Biochemist: The target is an ESX-1 secretion-associated protein from Mycobacteriaceae: MAVDSGAMLSGMAAAYVAGSAAVQAILDRNGALANKIGGAVRDVESLRCSVASPDEDVIATVDGLQRVAALYLEPGVMSRCGADRLAELVTETVLAAGEVAAERVRGIRAGYFLPESAPVQSE

The starting binder is a nanobody of 123 residues: ELQLVESGGGLVQAGGSLTVSCAASGFTFSFRSLGWSRQAPGKERELVAMISTRGDTNYADTVEGRFTISRDNAKNTLYLQMNSLKPEDTAMYYCVAAYTDELVDDPDDVNYWGQGTQVTVSG

How does it sit?

Structural biologist: All structures and binding changes here are computed, not measured. Numbering is sequential along each chain, with no antibody scheme. In CDR1, F31 lies against target V51, A52, S53, P54, E92, T93 and A96. Binder F27 rests on target L95 and A96, T28 hydrogen-bonds to target E99, and R32 forms a salt bridge with target E103. In CDR2, R54 pairs with target E56. In CDR3, Y99 covers target V100 and R104, while N111 hydrogen-bonds to target E103.

Biochemist: Briefly: R32Y and binding?

Structural biologist: Predicted to impair it severely. Binder R32 pairs with target E103, whereas the tyrosine candidate cannot be placed reliably. Losing a positive charge beside that acidic helix is a plausible cause. The starting design remains our template, the best so far.

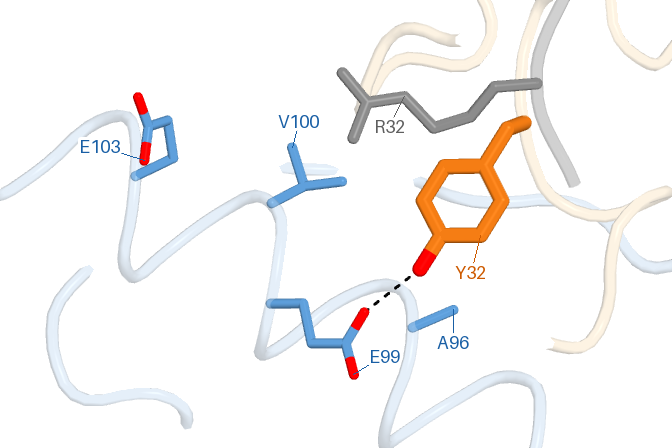
R32Y near target A96, E99, V100 and E103, with the old side chain gray, the new one orange and target residues blue. Dashes in these pictures mark polar contacts in a single prediction; the text goes by what most predictions agree on, which may be fewer bonds.

Biochemist: Does F31Y/D101N/N111D retain less predicted affinity than the template, or more?

Structural biologist: It is predicted to hold far more, and becomes the template. Binder Y31 keeps the phenylalanine's contacts and adds hydrogen bonds to target E92 and T93, as its hydroxyl allows. N101 bonds to target E56, which an aspartate would tend to repel, while D111 gives up the bond to target E103. The pose also shifts, bringing binder T53 onto target P54 and binder Y112 onto target E103. No single substitution can take the credit.

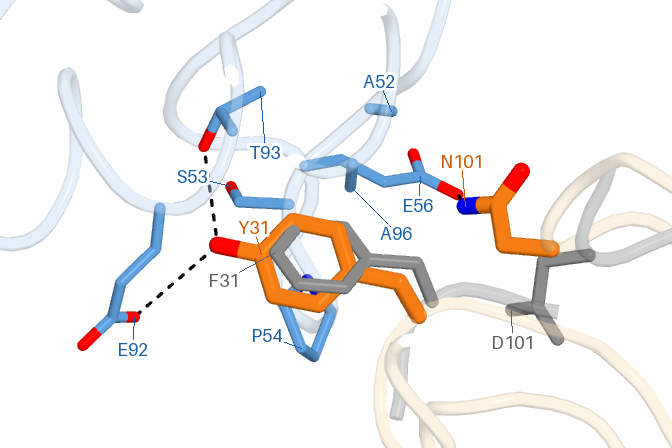
F31Y and D101N with target P54, E56, E92 and T93.

Biochemist: Is R54Y predicted to strengthen or weaken binding?

Structural biologist: To weaken it greatly. In the template, binder R54 lies against target D55; with tyrosine, no dependable arrangement emerges. That target loop carries both D55 and E56, so it may suit a flexible, positive side chain better than a neutral ring.

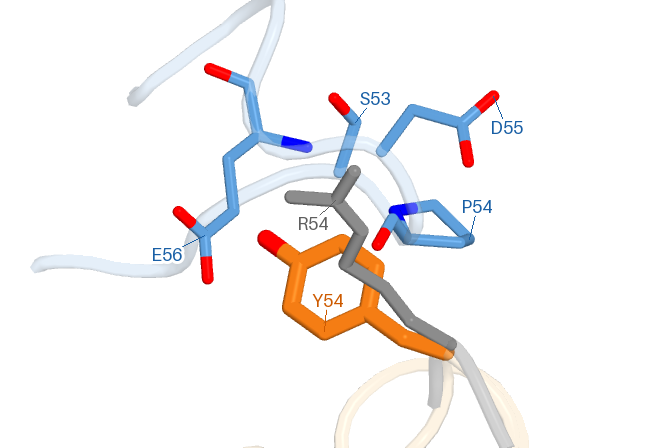
R54Y laid onto the template's pose, beside target S53, P54, D55 and E56.

Biochemist: How does binding shift, if at all, with Y99F/Y112S?

Structural biologist: Predicted binding hardly shifts, so the template stays. Binder F99 still covers target V100 and R104, suggesting that the hydroxyl is dispensable here. S112 loses the tyrosine's contact with target E103, though binder L2 gains one. The hydrogen bonds from binder T53 and N101 also disappear, so losses and gains may offset each other.

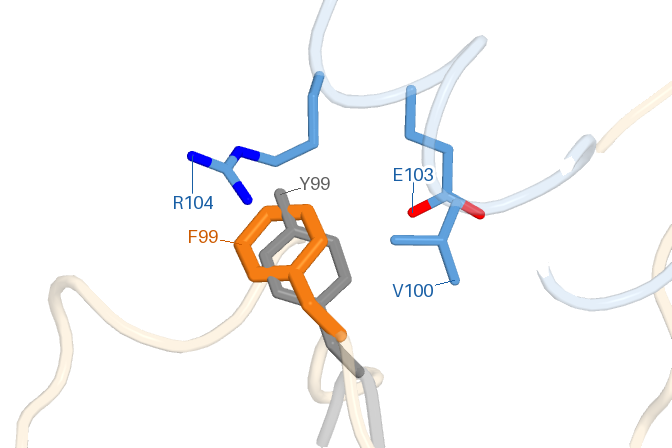
Y99F with target V100, E103 and R104.

Biochemist: How would you characterise the impact of R32V/Y99L on the bound state?

Structural biologist: The modelled complex is strongly destabilised. Binder R32 only grazes target E99 and V100 in this template, and valine makes no lasting contact. L99 keeps target V100 but loses R104, while the bonds from binder Y31 to target E92 and binder N101 to target E56 go too. Both replacements shorten the side chain, and either could be responsible.

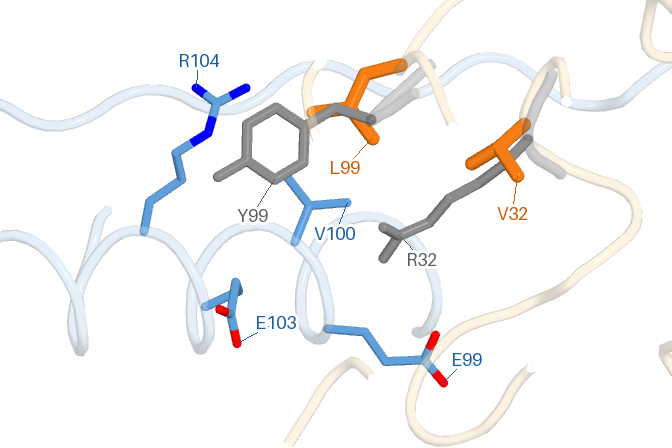
Y99L and R32V with target E99, V100, E103 and R104.

Biochemist: Briefly: F27H/S30F/Y99W and binding?

Structural biologist: Expected to impair it badly. In the template, binder F27 and S30 merely brush target E99 and P54 respectively, while Y99 rests on target V100 and R104. The candidate has no trustworthy placement. Extra bulk at binder positions 30 and 99 might crowd the interface, but the three effects cannot be separated.

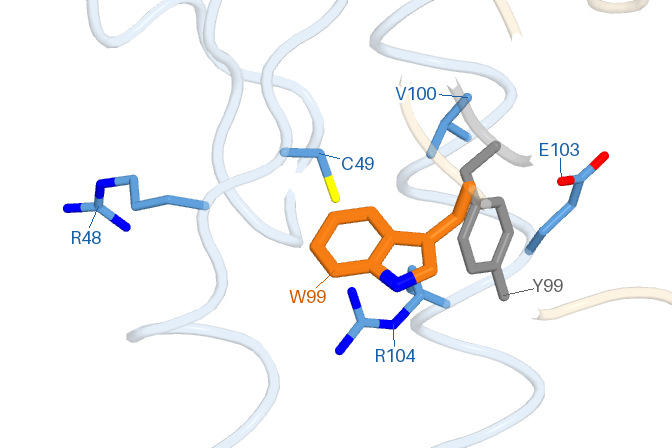
Y99W with target R48, C49, V100, E103 and R104.

Biochemist: Does Y31F/Y99E retain less predicted affinity than the template, or more?

Structural biologist: It is predicted to retain less. Binder F31 keeps the ring contacts but loses the hydrogen bonds to target E92 and T93. The binder's new E99 still lies against target V100 and R104 and adds a salt bridge to the latter. Binder F27 gains contacts, while T28 loses its backbone bond to the target's E99. Apparently the gains do not cover the losses.

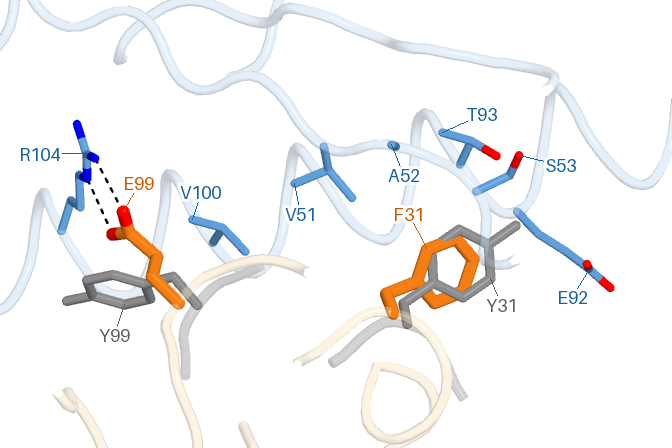
Y31F and Y99E with target E92, T93, V100 and R104.

Biochemist: Is N101L predicted to strengthen or weaken binding?

Structural biologist: To weaken it sharply. Binder N101 hydrogen-bonds to target E56; leucine's side chain cannot, and the candidate finds no convincing pose. Y99F/Y112S loses that bond without net cost, however, so placing a hydrophobic group beside the carboxylate may be part of the trouble.

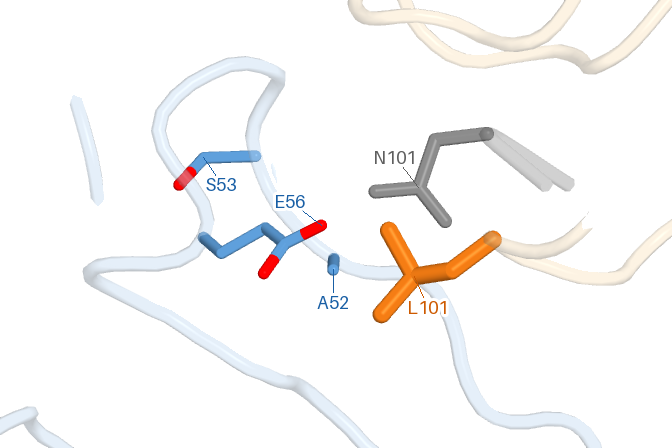
N101L with target A52, S53 and E56.

Biochemist: How does binding shift, if at all, with Y112N?

Structural biologist: Predicted binding shifts upward, and this becomes the template. Binder Y112 presses against target E103, whereas asparagine only skims it. A small polar group may be an easier neighbour for that charge, but the contacts alone do not explain the gain.

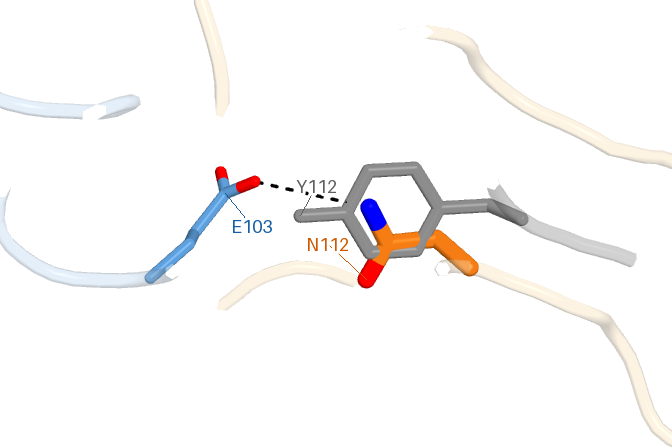
Y112N beside target E103.

Biochemist: What is the impact of S30G on the bound state?

Structural biologist: It is predicted to be greatly destabilised. Serine and glycine both have only glancing contact with target P54, but their neighbours change. Binder Y31 loses its bond to target T93, T28 its backbone bond to target E99, and Y99 the contact it now has with target E103, although binder F27 and T28 settle against the helix. Glycine's flexibility may let CDR1 rearrange.

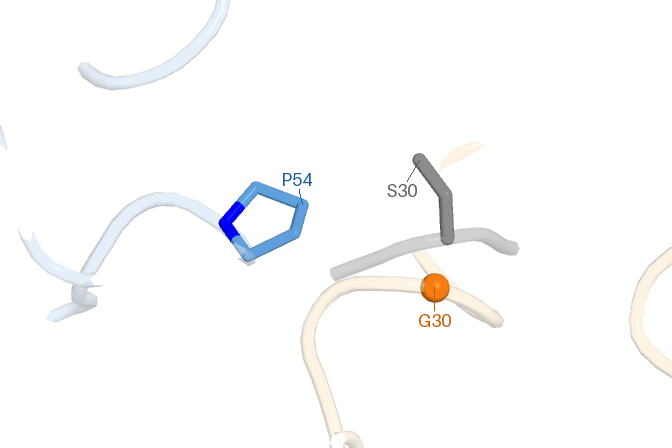
S30G beside target P54.

Biochemist: Briefly: S30W/N101K/N112H and binding?

Structural biologist: Predicted to impair it heavily. The template's S30 and N112 lightly touch target P54 and E103, and its N101 bonds to target E56. The candidate's placement is too uncertain to assign contacts. Lysine could in principle pair with that E56, and tryptophan might crowd the loop, but neither effect is isolated.

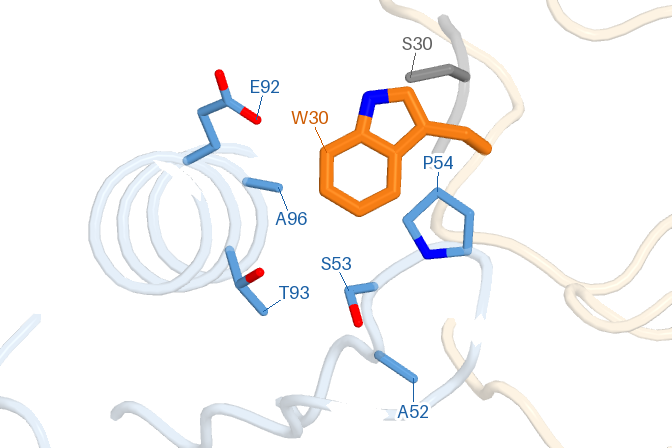
S30W with target A52, S53, P54, E92, T93 and A96.

Biochemist: Does Y31F/P107L retain less predicted affinity than the template, or more?

Structural biologist: Far less, by the prediction. Binder F31 again keeps the packing without the bonds to target E92 and T93. Neither proline nor leucine at binder position 107 holds a target contact, though removing proline could reshape CDR3. Binder D111 also comes close to the like-charged target E103. The missing hydroxyl is a recurring suspect, but not the only one.

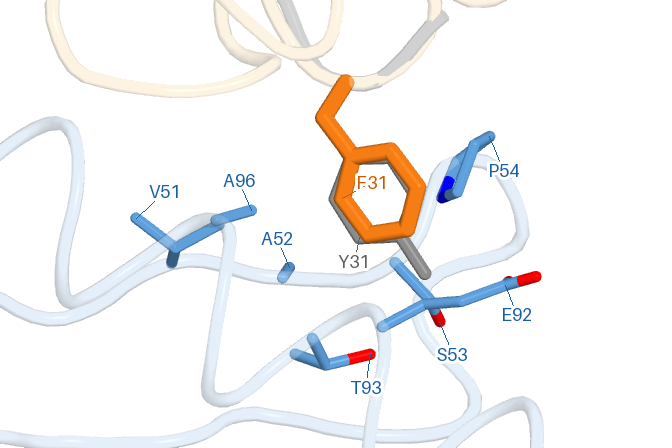
Y31F with target A52, S53, P54, E92, T93 and A96.

Biochemist: Is S30I/R54H/Y99Q predicted to strengthen or weaken binding?

Structural biologist: To weaken it greatly. Binder I30 and H54 make fuller contact with the target loop than their predecessors, with H54 bonding to target E56 and the P54 backbone. Q99 bonds to target R104 but leaves E103. Meanwhile binder Y31 loses its bond to target T93, and T28 its backbone bond to target E99. Those losses echo S30G, suggesting that CDR1's seating matters more than added contacts.

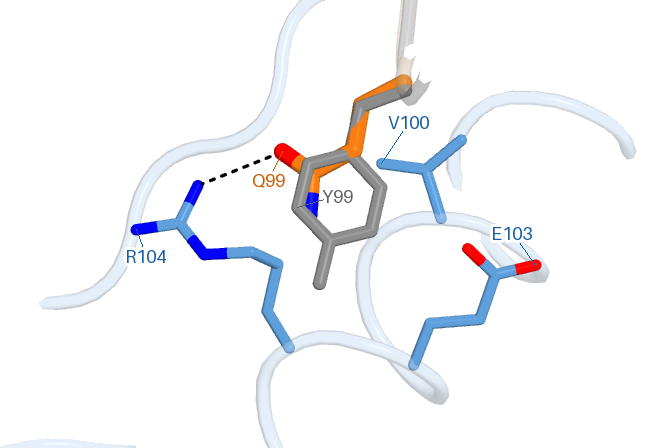
Y99Q with target V100, E103 and R104.

Biochemist: How does binding shift, if at all, with Y31R?

Structural biologist: Computed binding shifts steeply downward. Binder Y31 fits between the target's A52 to P54 stretch and its helix, bonding to target E92 and T93. Arginine yields no reliable pose. Despite the nearby acid, a flexible cation probably cannot reproduce the ring's fit.

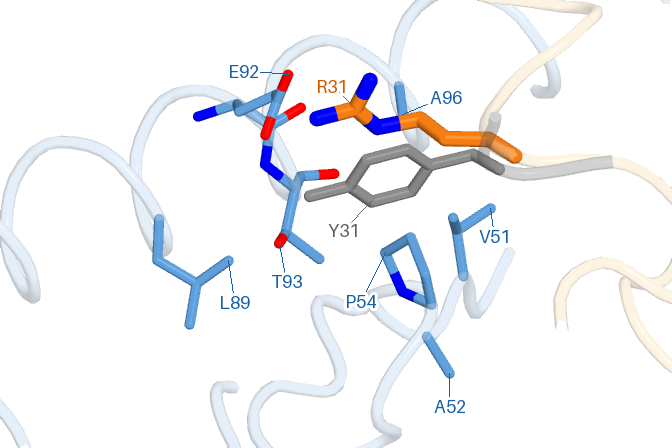
Y31R laid onto the template's pose, among target V51, A52, P54, L89, E92, T93 and A96.

Biochemist: How would you characterise the impact of Y31L/R32W/Y99F on the bound state?

Structural biologist: The modelled state is severely destabilised. The candidate has no credible placement, and it lacks both the binder's Y31 ring and R32, which pairs with target E103 in this template. Those are likelier causes than Y99F, which preserves contact with target V100 and R104 in the Y99F/Y112S candidate.

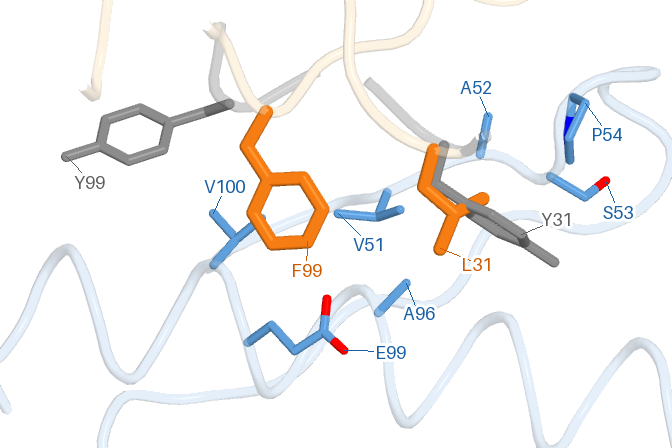
Y31L and Y99F laid onto the template's pose, with target A52, P54, A96, E99 and V100.

Biochemist: Briefly: Y31A and binding?

Structural biologist: Predicted to impair it drastically. No well-defined complex emerges. A methyl group can neither span the space from target P54 to A96 as tyrosine does nor bond to target E92 and T93, which supports reading binder Y31 as an anchor.

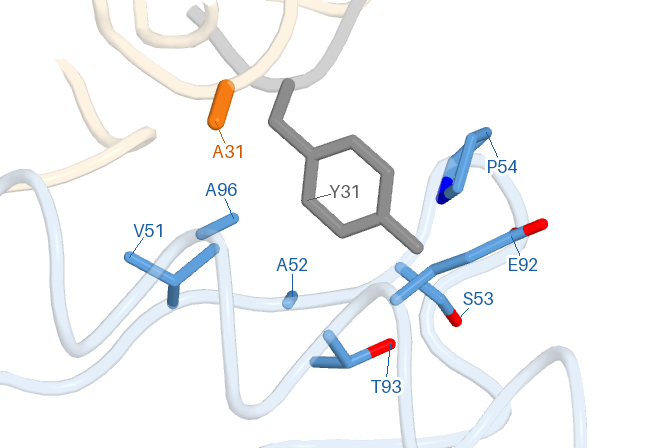
Y31A with target A52, S53, P54, E92, T93 and A96.

Biochemist: Does L34M/V110I retain less predicted affinity than the template, or more?

Structural biologist: It is predicted to hold more, and becomes the template. Neither binder position keeps steady contact with the target before or after, and binder Y99 loses its contact with target E103, so the interface offers no clear explanation. These conservative substitutions may adjust the nanobody's own packing beneath its loops.

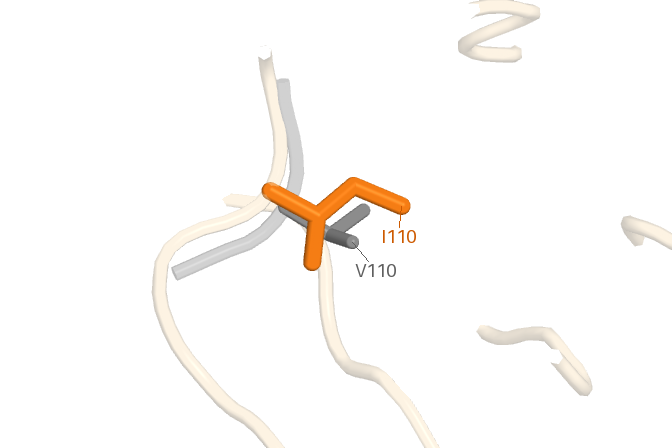
V110I, with no target residue close enough to be drawn.

Biochemist: Which design is best overall?

Structural biologist: The one carrying F31Y/L34M/D101N/V110I/N111D/Y112N, predicted to bind far better than the start, with a confidently modelled interface: ELQLVESGGGLVQAGGSLTVSCAASGFTFSYRSMGWSRQAPGKERELVAMISTRGDTNYADTVEGRFTISRDNAKNTLYLQMNSLKPEDTAMYYCVAAYTNELVDDPDDIDNWGQGTQVTVSG

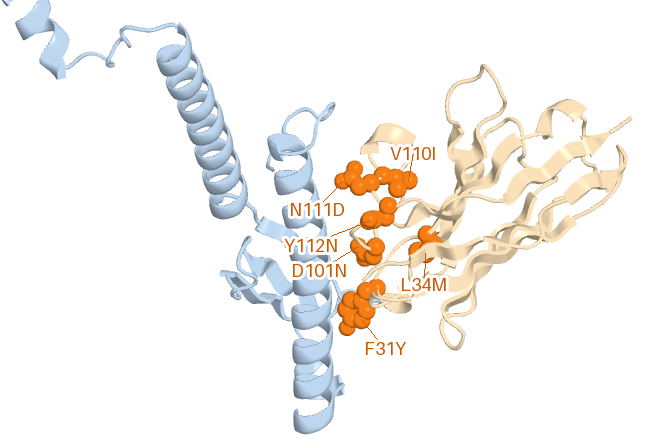
The whole final complex, with the target pale blue, the binder pale orange and side chains that differ from the start as orange spheres.

Biochemist: What does this target want from a binder?

Structural biologist: The predictions favour tyrosine at binder position 31, its ring between target P54 and the helix and its hydroxyl available to target E92 and T93. They favour positive or neutral polar partners for the target's acids: binder T28 for E99, binder R32 and N112 for E103, binder N101 for E56, and binder R54 near the acidic loop. At binder position 99, tyrosine, or apparently phenylalanine, suits target V100 and R104. Serine is preferred at binder position 30 despite its slight contact, and M34 with I110 helps as a pair.

They disfavour alanine or arginine at binder position 31, tyrosine in place of R32 or R54, glycine at 30 and leucine at 101. Bulky residues at 30 and non-aromatic ones at 99 also fare poorly, though only ever alongside other substitutions. Extra contacts do not improve predicted binding in the candidates that lose Y31's hydrogen bonds.